# Tuning a minibinder against the SCP2 domain-containing protein of Oikopleura dioica

Target sequence: MLRLTALARPVARAVTIRPLSVSVKNLLGSDAVFAKMENRIDAAAVAKVKGVFRFDIQEKKKTVKTWTADLKNGDGSLVEGEGTKPDVTIIVSDEDFVKLAAGELDAQKAFFSGKLKVKGNIMLSQKLGAILKN

Starting binder sequence: SEEEKREVIEEVKARFPGSSSAKNYLVSLFVKFIKSDSGDWLDRMERFIDNIRDFLEFNEDELSEEDAEDIEEFIRVLERFVKRYRQ

Co-folded model of the target and the binder:
């Protein structure tokens, strides 16, 4: 049709725009965070982080989406779902993850208070702020 | 109370002086955030203890026996303070 000319900006960010069905899952606030993160993943980010992060995004204490940010190999990558074996897994609610990315919640304070759980290399989790910030 | 909080912080600092291990990272988080503003500090301490136990479980194979024992000792110190001040 004319969708690519109807809007100045493409609707698709990662070419996967929206499921053809009504919804696979309603948009999570964290989806926008990961879209921005993908744009920042490059060789410089890999050199700074040197780790593979898995993010288990939860609603009502149940994981509803998983992302894998490989900031250890090559120029880095971000995939939805399982990817490269993680060095650290961050388990957090969708709402709190959005707050972390906005700078409204500190990652270390979130772990201290139980809003964020860490599996794996907790020392690597200190770099979460660098991953989430511009 | 603030005096009780100060006592806990000072004992933790004296008993677990810094290095760069996982235990020292956890101690630094405790010292940094136990004074934070909201909620009952004993409740926050109990939640932190639970988070540290989850971390130990998830990392059983990656931690040295010495690091795990140091973290267990840190937990025991915190649990004693919770028990002491919950009366």
């Amino acid at each position: 049709m004319l969708r690519l000319t109807a809007l100045a900006r493409p609707v698709a960010r990662a070419v996967t725009i929206r499921p053809l069905s009504v919804s696979v899952k309603n948009l999570l606030g964290s989806d926008a965070v990961f879209a921005k993160m993908e744009n920042r993943i490059d060789a410089a980010a890999v050199a700074k982080v040197k780790g593979v992060f898995r993010f288990d995004i939860q609603e009502k204490k149940k994981t509803v989406k998983t992302w894998t940010a490989d900031l250890k190999n090559g120029d880095g990558s971000l995939v939805e779902g399982e990817g490269t074996k993680p060095d650290v897994t961050i388990i957090v609610s969708d709402e709190d993850f959005v707050k972390l990315a906005a700078g409204e919640l500190d990652a270390q304070k979130a772990f201290f208070s139980g809003k964020l759980k860490v599996k794996g290399n907790i020392m690597l989790s200190q770099k979460l702020g660098a991953i989430l910030k511009n | 109370s603030e005096e009780e909080k100060r006592e806990v912080i000072e004992e933790v600092k004296a008993r677990f002086p810094g290095s760069s291990s996982a235990k020292n990272y956890l101690v630094s988080l405790f010292v940094k955030f136990i004074k934070s503003d909201s909620g009952d500090w004993l409740d926050r301490m109990e939640r932190f203890i639970d988070n540290i136990r989850d971390f130990l479980e998830f990392n059983e194979d990656e931690l040295s026996e010495e690091d795990a024992e140091d973290i267990e000792e840190f937990i025991r110190v915190l649990e004693r303070f919770v028990k002491r001040y919950r009366q």

Every structure here, and every verdict on whether a substitution helps binding, comes from computation rather than measurement.

## Round 1: S21F+F30N

The binder's S21, in a loop, grazes target M123, while F30 in helix 2 grazes target F112. With S21F+F30N, predicted affinity falls sharply, so the starting design stays.

The variant has no reliable modelled pose. Added bulk in the loop or lost hydrophobic support in the helix could be responsible.

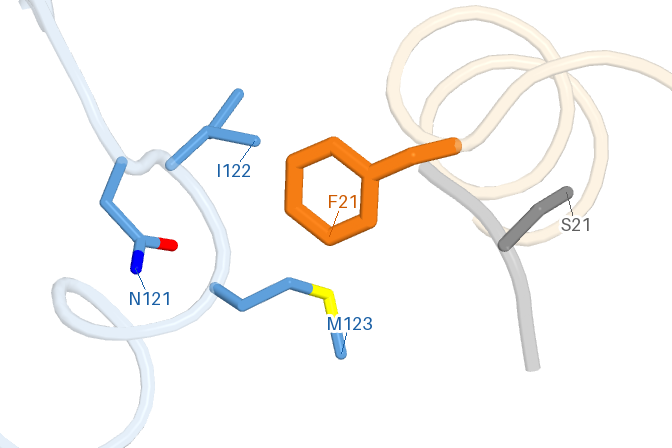
S21F near target N121, I122 and M123, with the old side chain gray, the new one orange and target residues blue. These views use one predicted model apiece and draw its polar contacts as dashes; the discussion ignores those that don't recur across predictions.

## Round 2: A22S+N59Y

Binder A22, in helix 2, lightly touches target I122 and M123. N59, in helix 3, rests against target G120 and hydrogen-bonds to its backbone. With A22S+N59Y in place, predicted binding is far weaker than for the best design so far.

No convincing complex emerges. A tyrosine may be too large to reproduce asparagine's close backbone contact, though A22S could contribute.

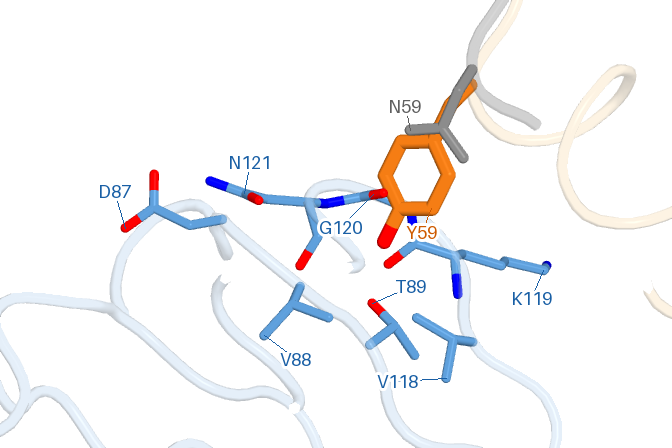
N59Y overlaid on the earlier design's pose, near target V118, K119, G120 and N121.

## Round 3: Y25Q+F58V

Binder Y25, in helix 2, hydrogen-bonds to target Q108 and lies against I122, M123 and Q126. F58, in helix 3, leans on target K119. The predicted change in binding for Y25Q+F58V is a decrease.

The new contacts are uncertain. Glutamine can form hydrogen bonds, but both substitutions remove aromatic surface, which probably costs packing.

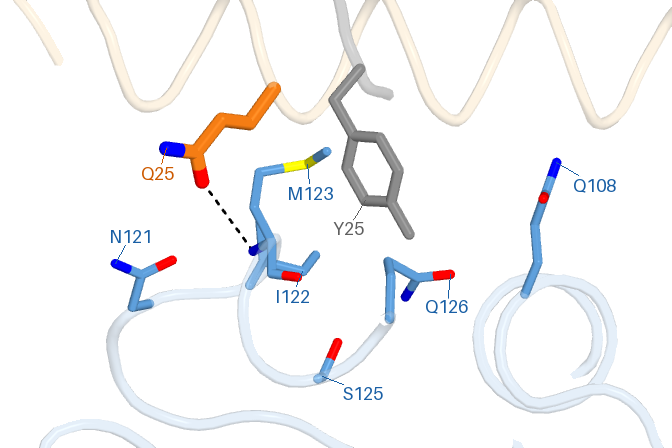
Y25Q among target Q108, I122, M123 and Q126.

## Round 4: Y25G+R47K

Binder Y25, spanning target Q108, I122, M123 and Q126, now loses its side chain. R47, in helix 3, only skims target S113. For Y25G+R47K, binding is expected to fall.

G25 hardly reaches the target, and K47 just brushes target F112. Binder F33 also loses its packing with target Q108 and K109, and binder I34 with F112. Removing the ring may loosen the seating of helix 2 as a whole.

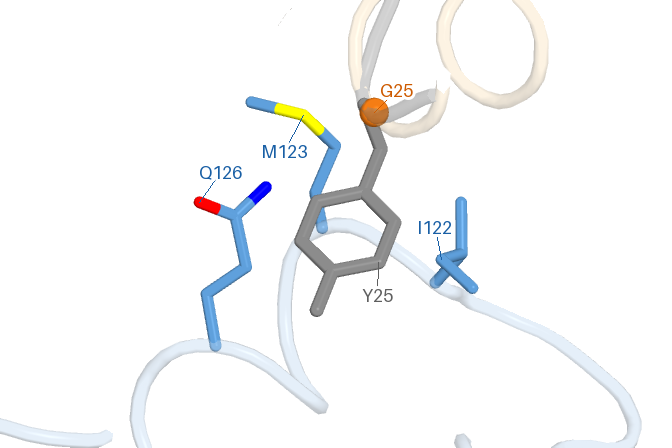
Y25G near target I122, M123 and Q126, with the old binder overlaid on the new pose.

## Round 5: Y25H+L29A

Binder Y25 and L29, a turn apart in helix 2, both contact target Q108, and L29 also meets target F111. Y25H+L29A greatly reduces predicted affinity.

The binder cannot be placed with confidence. Both replacements are smaller, which plausibly leaves this face of the helix underfilled.

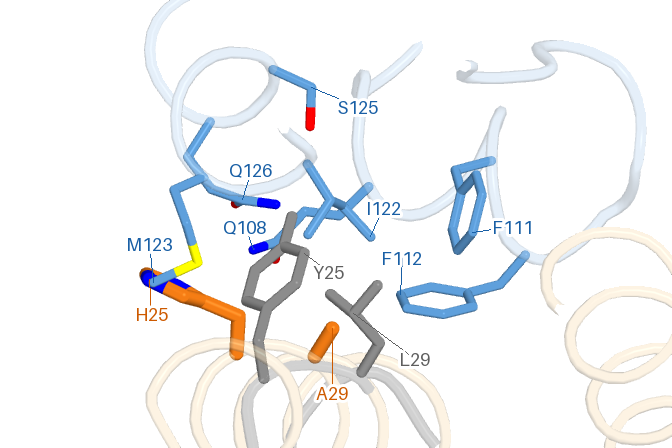
Y25H+L29A facing target Q108, F111, I122 and M123.

## Round 6: F58Q+N59Y

In helix 3, binder F58 contacts target K119, and binder N59 bonds to the backbone of target G120. With F58Q+N59Y, computed affinity drops steeply.

There is no dependable pose to inspect. Both variants carrying N59Y fare very poorly, which casts suspicion on the tyrosine without isolating it.

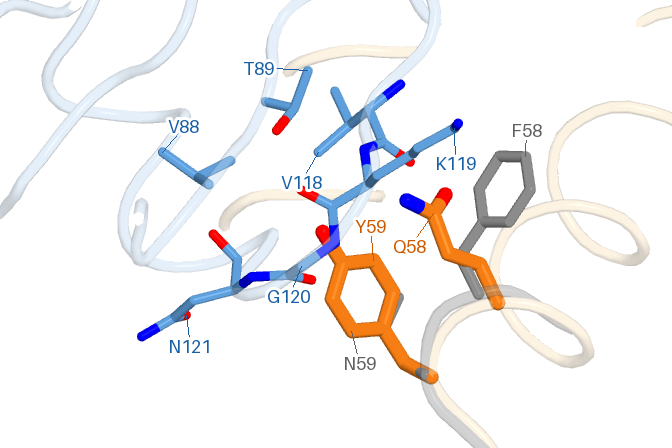
F58Q+N59Y overlaid on the earlier design's pose, near target V118, K119 and G120.

## Round 7: F55V+E62L

Also in helix 3, binder F55 sits against target I122, while E62 scarcely reaches target G120. With F55V+E62L in place, modelled binding is much weaker than for the best design so far.

The pose is unresolved. Valine is shorter than phenylalanine and less suited to a helix, so lost packing is a possible cause, as is exposing a greasy leucine.

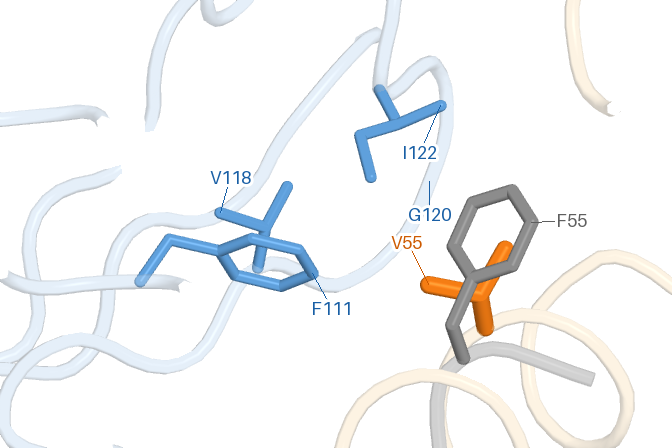
F55V near target F111, V118, G120 and I122.

## Round 8: F33L+R44N

Binder F33, in helix 2, covers target Q108, K109 and F112, and R44 reaches the same F112 from helix 3. The computed effect of F33L+R44N is a loss of binding, so the starting design still leads.

No trustworthy contacts are available, but shortening both side chains may open the enclosure around target F112.

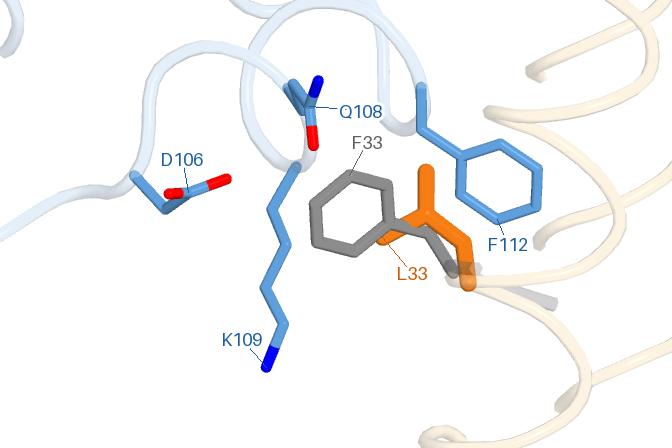
F33L beside target D106, Q108, K109 and F112.

## Round 9: D54E+F55Y

In helix 3, binder D54 forms a salt bridge with target K117, and F55 contacts target I122. For D54E+F55Y, binding is expected to rise, and both substitutions are carried forward.

E54 keeps the salt bridge and also packs against K117, probably thanks to its extra methylene. Y55 retains I122, adds target V118 and hydrogen-bonds to the backbone of target G120. Either substitution could account for the gain.

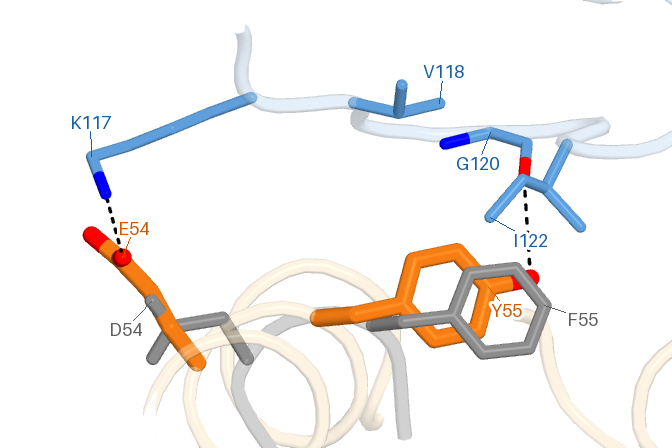
D54E+F55Y against target K117, V118, G120 and I122.

## Round 10: K32Q+F58D

Binder K32, in helix 2, hydrogen-bonds to target Q108, and F58 now touches target I91 as well as K119. K32Q+F58D reduces predicted affinity and is dropped.

Q32 makes only glancing contact with Q108. D58 still meets K119, without a salt bridge, and loses I91. The missing hydrogen bond and reduced hydrophobic contact may both matter.

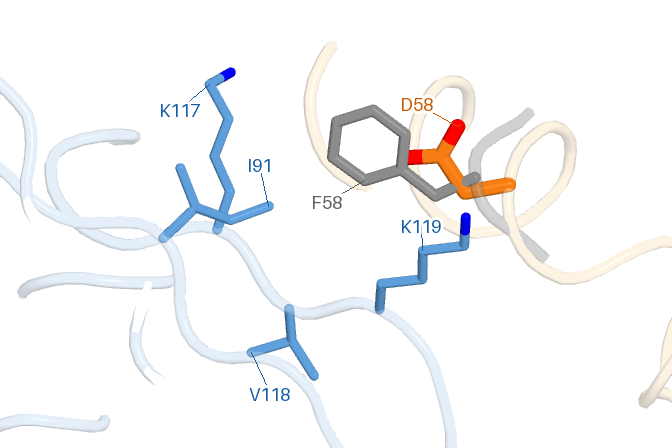
F58D near target I91, K117, V118 and K119.

## Round 11: E54K+F58H

Binder E54 pairs with target K117, while F58 lies on target I91 and K119. With E54K+F58H, predicted affinity falls.

K54 touches K117 without the salt bridge, and H58 keeps only K119. Binder N51 trades a hydrogen bond to the backbone of target F112 for one to target L116, and gains packing with F111. Placing a positive charge beside a lysine is a likely penalty.

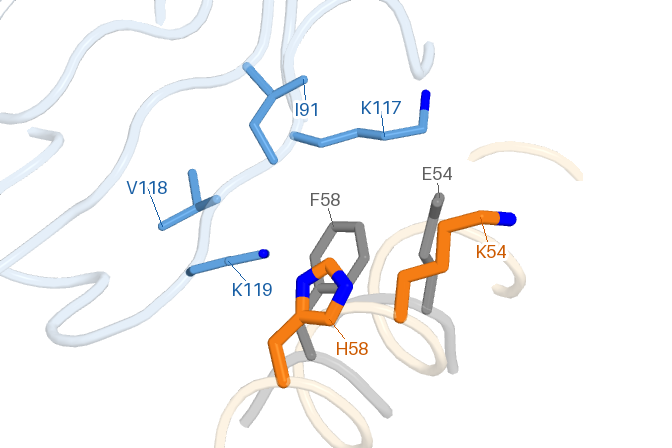
E54K+F58H beside target I91, K117 and K119.

## Round 12: S20W+I34W

Both binder positions lie in loops: S20 brushes target M123, and I34 rests on target F112. With S20W+I34W in place, binding is predicted to be far weaker than for the best design so far.

No clear binding mode appears, perhaps because one or both tryptophans are too bulky to fit.

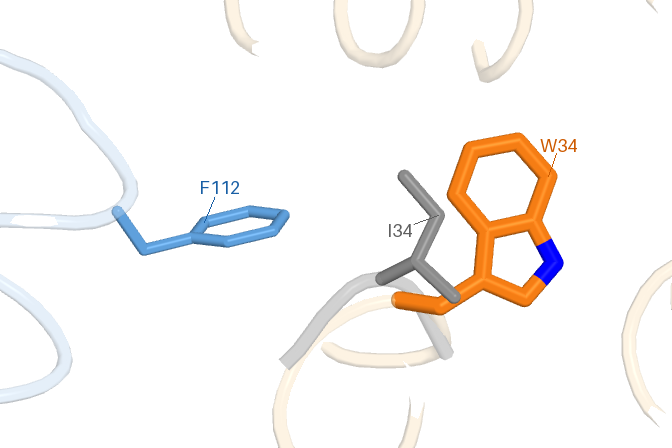
I34W next to target F112.

## Round 13: F30Y+I34G

Binder F30 only skims target F112, whereas binder I34 packs against it. The predicted change for F30Y+I34G is a decrease in binding.

The roles reverse: Y30 now presses on F112 and G34 hardly touches it. The new contact apparently fails to offset the lost isoleucine, and glycine may also loosen the loop.

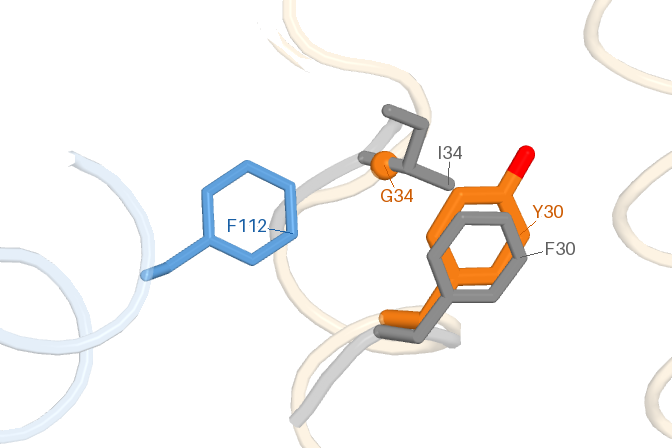
F30Y+I34G around target F112.

## Round 14: K32R+F58L

Binder K32 donates a hydrogen bond to target Q108, and F58 contacts target I91 and K119. For K32R+F58L, binding is expected to rise, making this the best design so far.

R32 keeps the Q108 bond, while L58 only grazes target K117, V118 and K119. Elsewhere, binder S21 gains packing with target M123, Y25 with target Q108, and N59 bonds to the backbone of target V118. The benefit may come from the binder settling differently, though neither substitution is isolated.

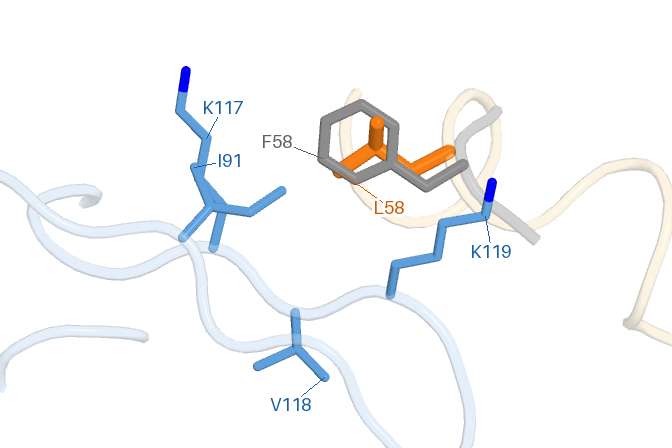
F58L near target I91, K117, V118 and K119.

## Round 15: R44W+Y55F

At this stage binder R44 scarcely meets target F112, and Y55 packs only against target I122. R44W+Y55F strongly reduces computed affinity and is discarded.

W44 lies against target K109 and F112, and F55 keeps I122, but binder S21 and Y25 lose their recently gained packing. The large tryptophan may tilt the binder away from those contacts.

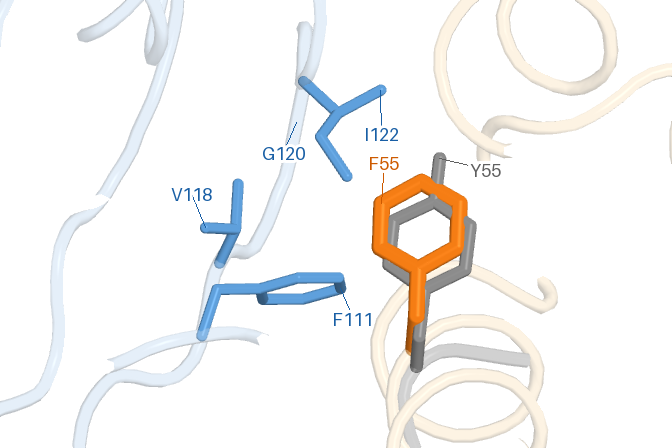
Y55F near target F111, V118, G120 and I122.

## Round 16: L29I+Y55F

Binder L29 contacts target Q108 and F111, and Y55 rests on target I122. With L29I+Y55F, predicted affinity rises, and both are kept.

I29 retains Q108 and exchanges F111 for target F112, which binder R44 now packs against too. F55 keeps I122. Isoleucine's branching may improve the fit around F112. Because Y55F is shared with round 15, that round's loss probably owes more to R44W.

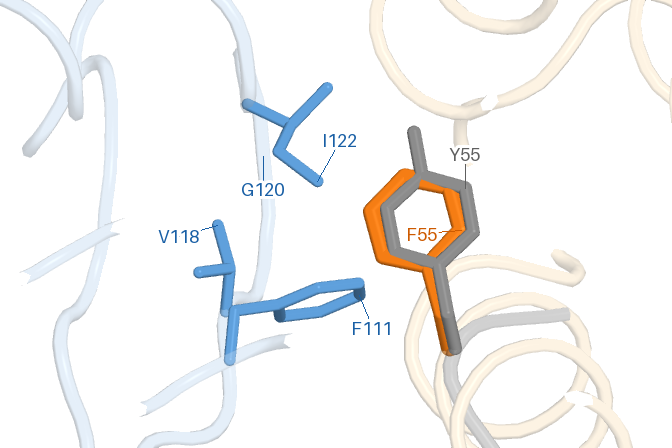
Y55F alongside target F111, V118, G120 and I122.

## Round 17: A22Q+F33E

Binder A22 lightly touches target I122 and M123, while F33 covers target Q108, K109 and F112. With A22Q+F33E in place, predicted binding is about the same as for the best design so far, which is retained.

Q22 packs against I122 and hydrogen-bonds to its backbone. Binder R32 gains packing with target Q108, and F55 with target F111. E33 still touches K109 and F112 but sits near the negatively charged target D106, and binder D37 loses its salt bridge to K109. Gains and losses seem to cancel.

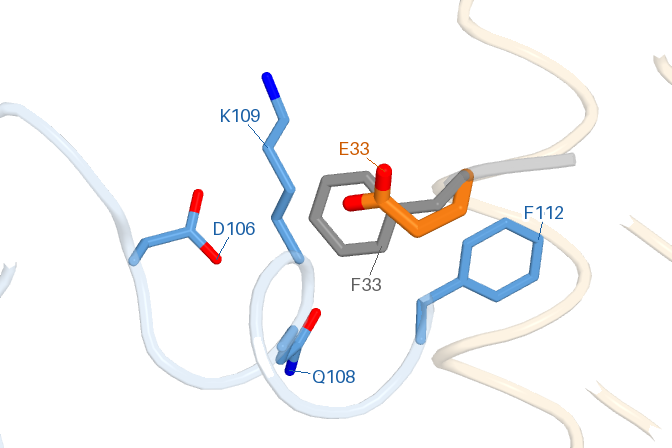
F33E beside target D106, Q108, K109 and F112.

## The design with L29I+K32R+D54E+F58L

The overall best comes from round 16, with position 55 back to its original phenylalanine. It is predicted to bind far better than the starting design, and its interface is modelled with confidence.

Final sequence: SEEEKREVIEEVKARFPGSSSAKNYLVSIFVRFIKSDSGDWLDRMERFIDNIREFLELNEDELSEEDAEDIEEFIRVLERFVKRYRQ

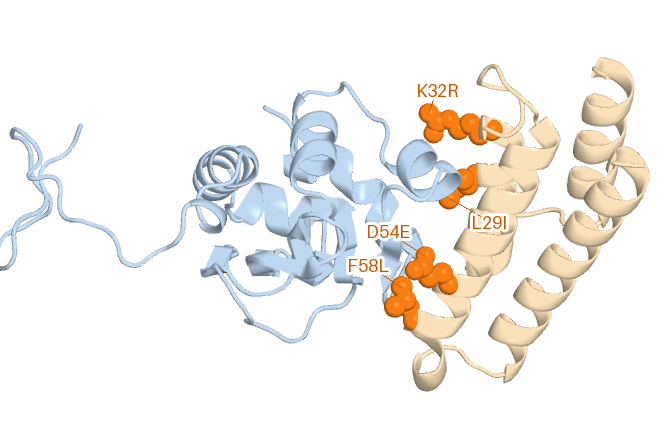
The final complex, with the target pale blue, the binder pale orange and the side chains of L29I+K32R+D54E+F58L as orange spheres.

## What this target wants from a binder

The predictions favor close, mostly hydrophobic packing around target F111 and F112, supplied by binder L26, I29, F33, I34, R44 and F48. They also favor aromatic rings against target I122: tyrosine at binder position 25, and phenylalanine or tyrosine at 55.

Around this core, they favor complementary charges, pairing binder R32, D37 and E54 with target D106, K109 and K117, respectively. Compact amides suit the target's backbone, with binder N51 bonding to target F111 and F112, and N59 to target V118 and G120. Binder position 58 can do without a ring, at least as leucine alongside R32.

Since the substitutions come in pairs, individual warnings remain inferences. The predictions disfavor designs that shrink binder Y25, put valine at 55 or tyrosine at 59, reverse the charge at 54, strip the side chain from 34, or bring tryptophan toward target F112 from 34 or 44.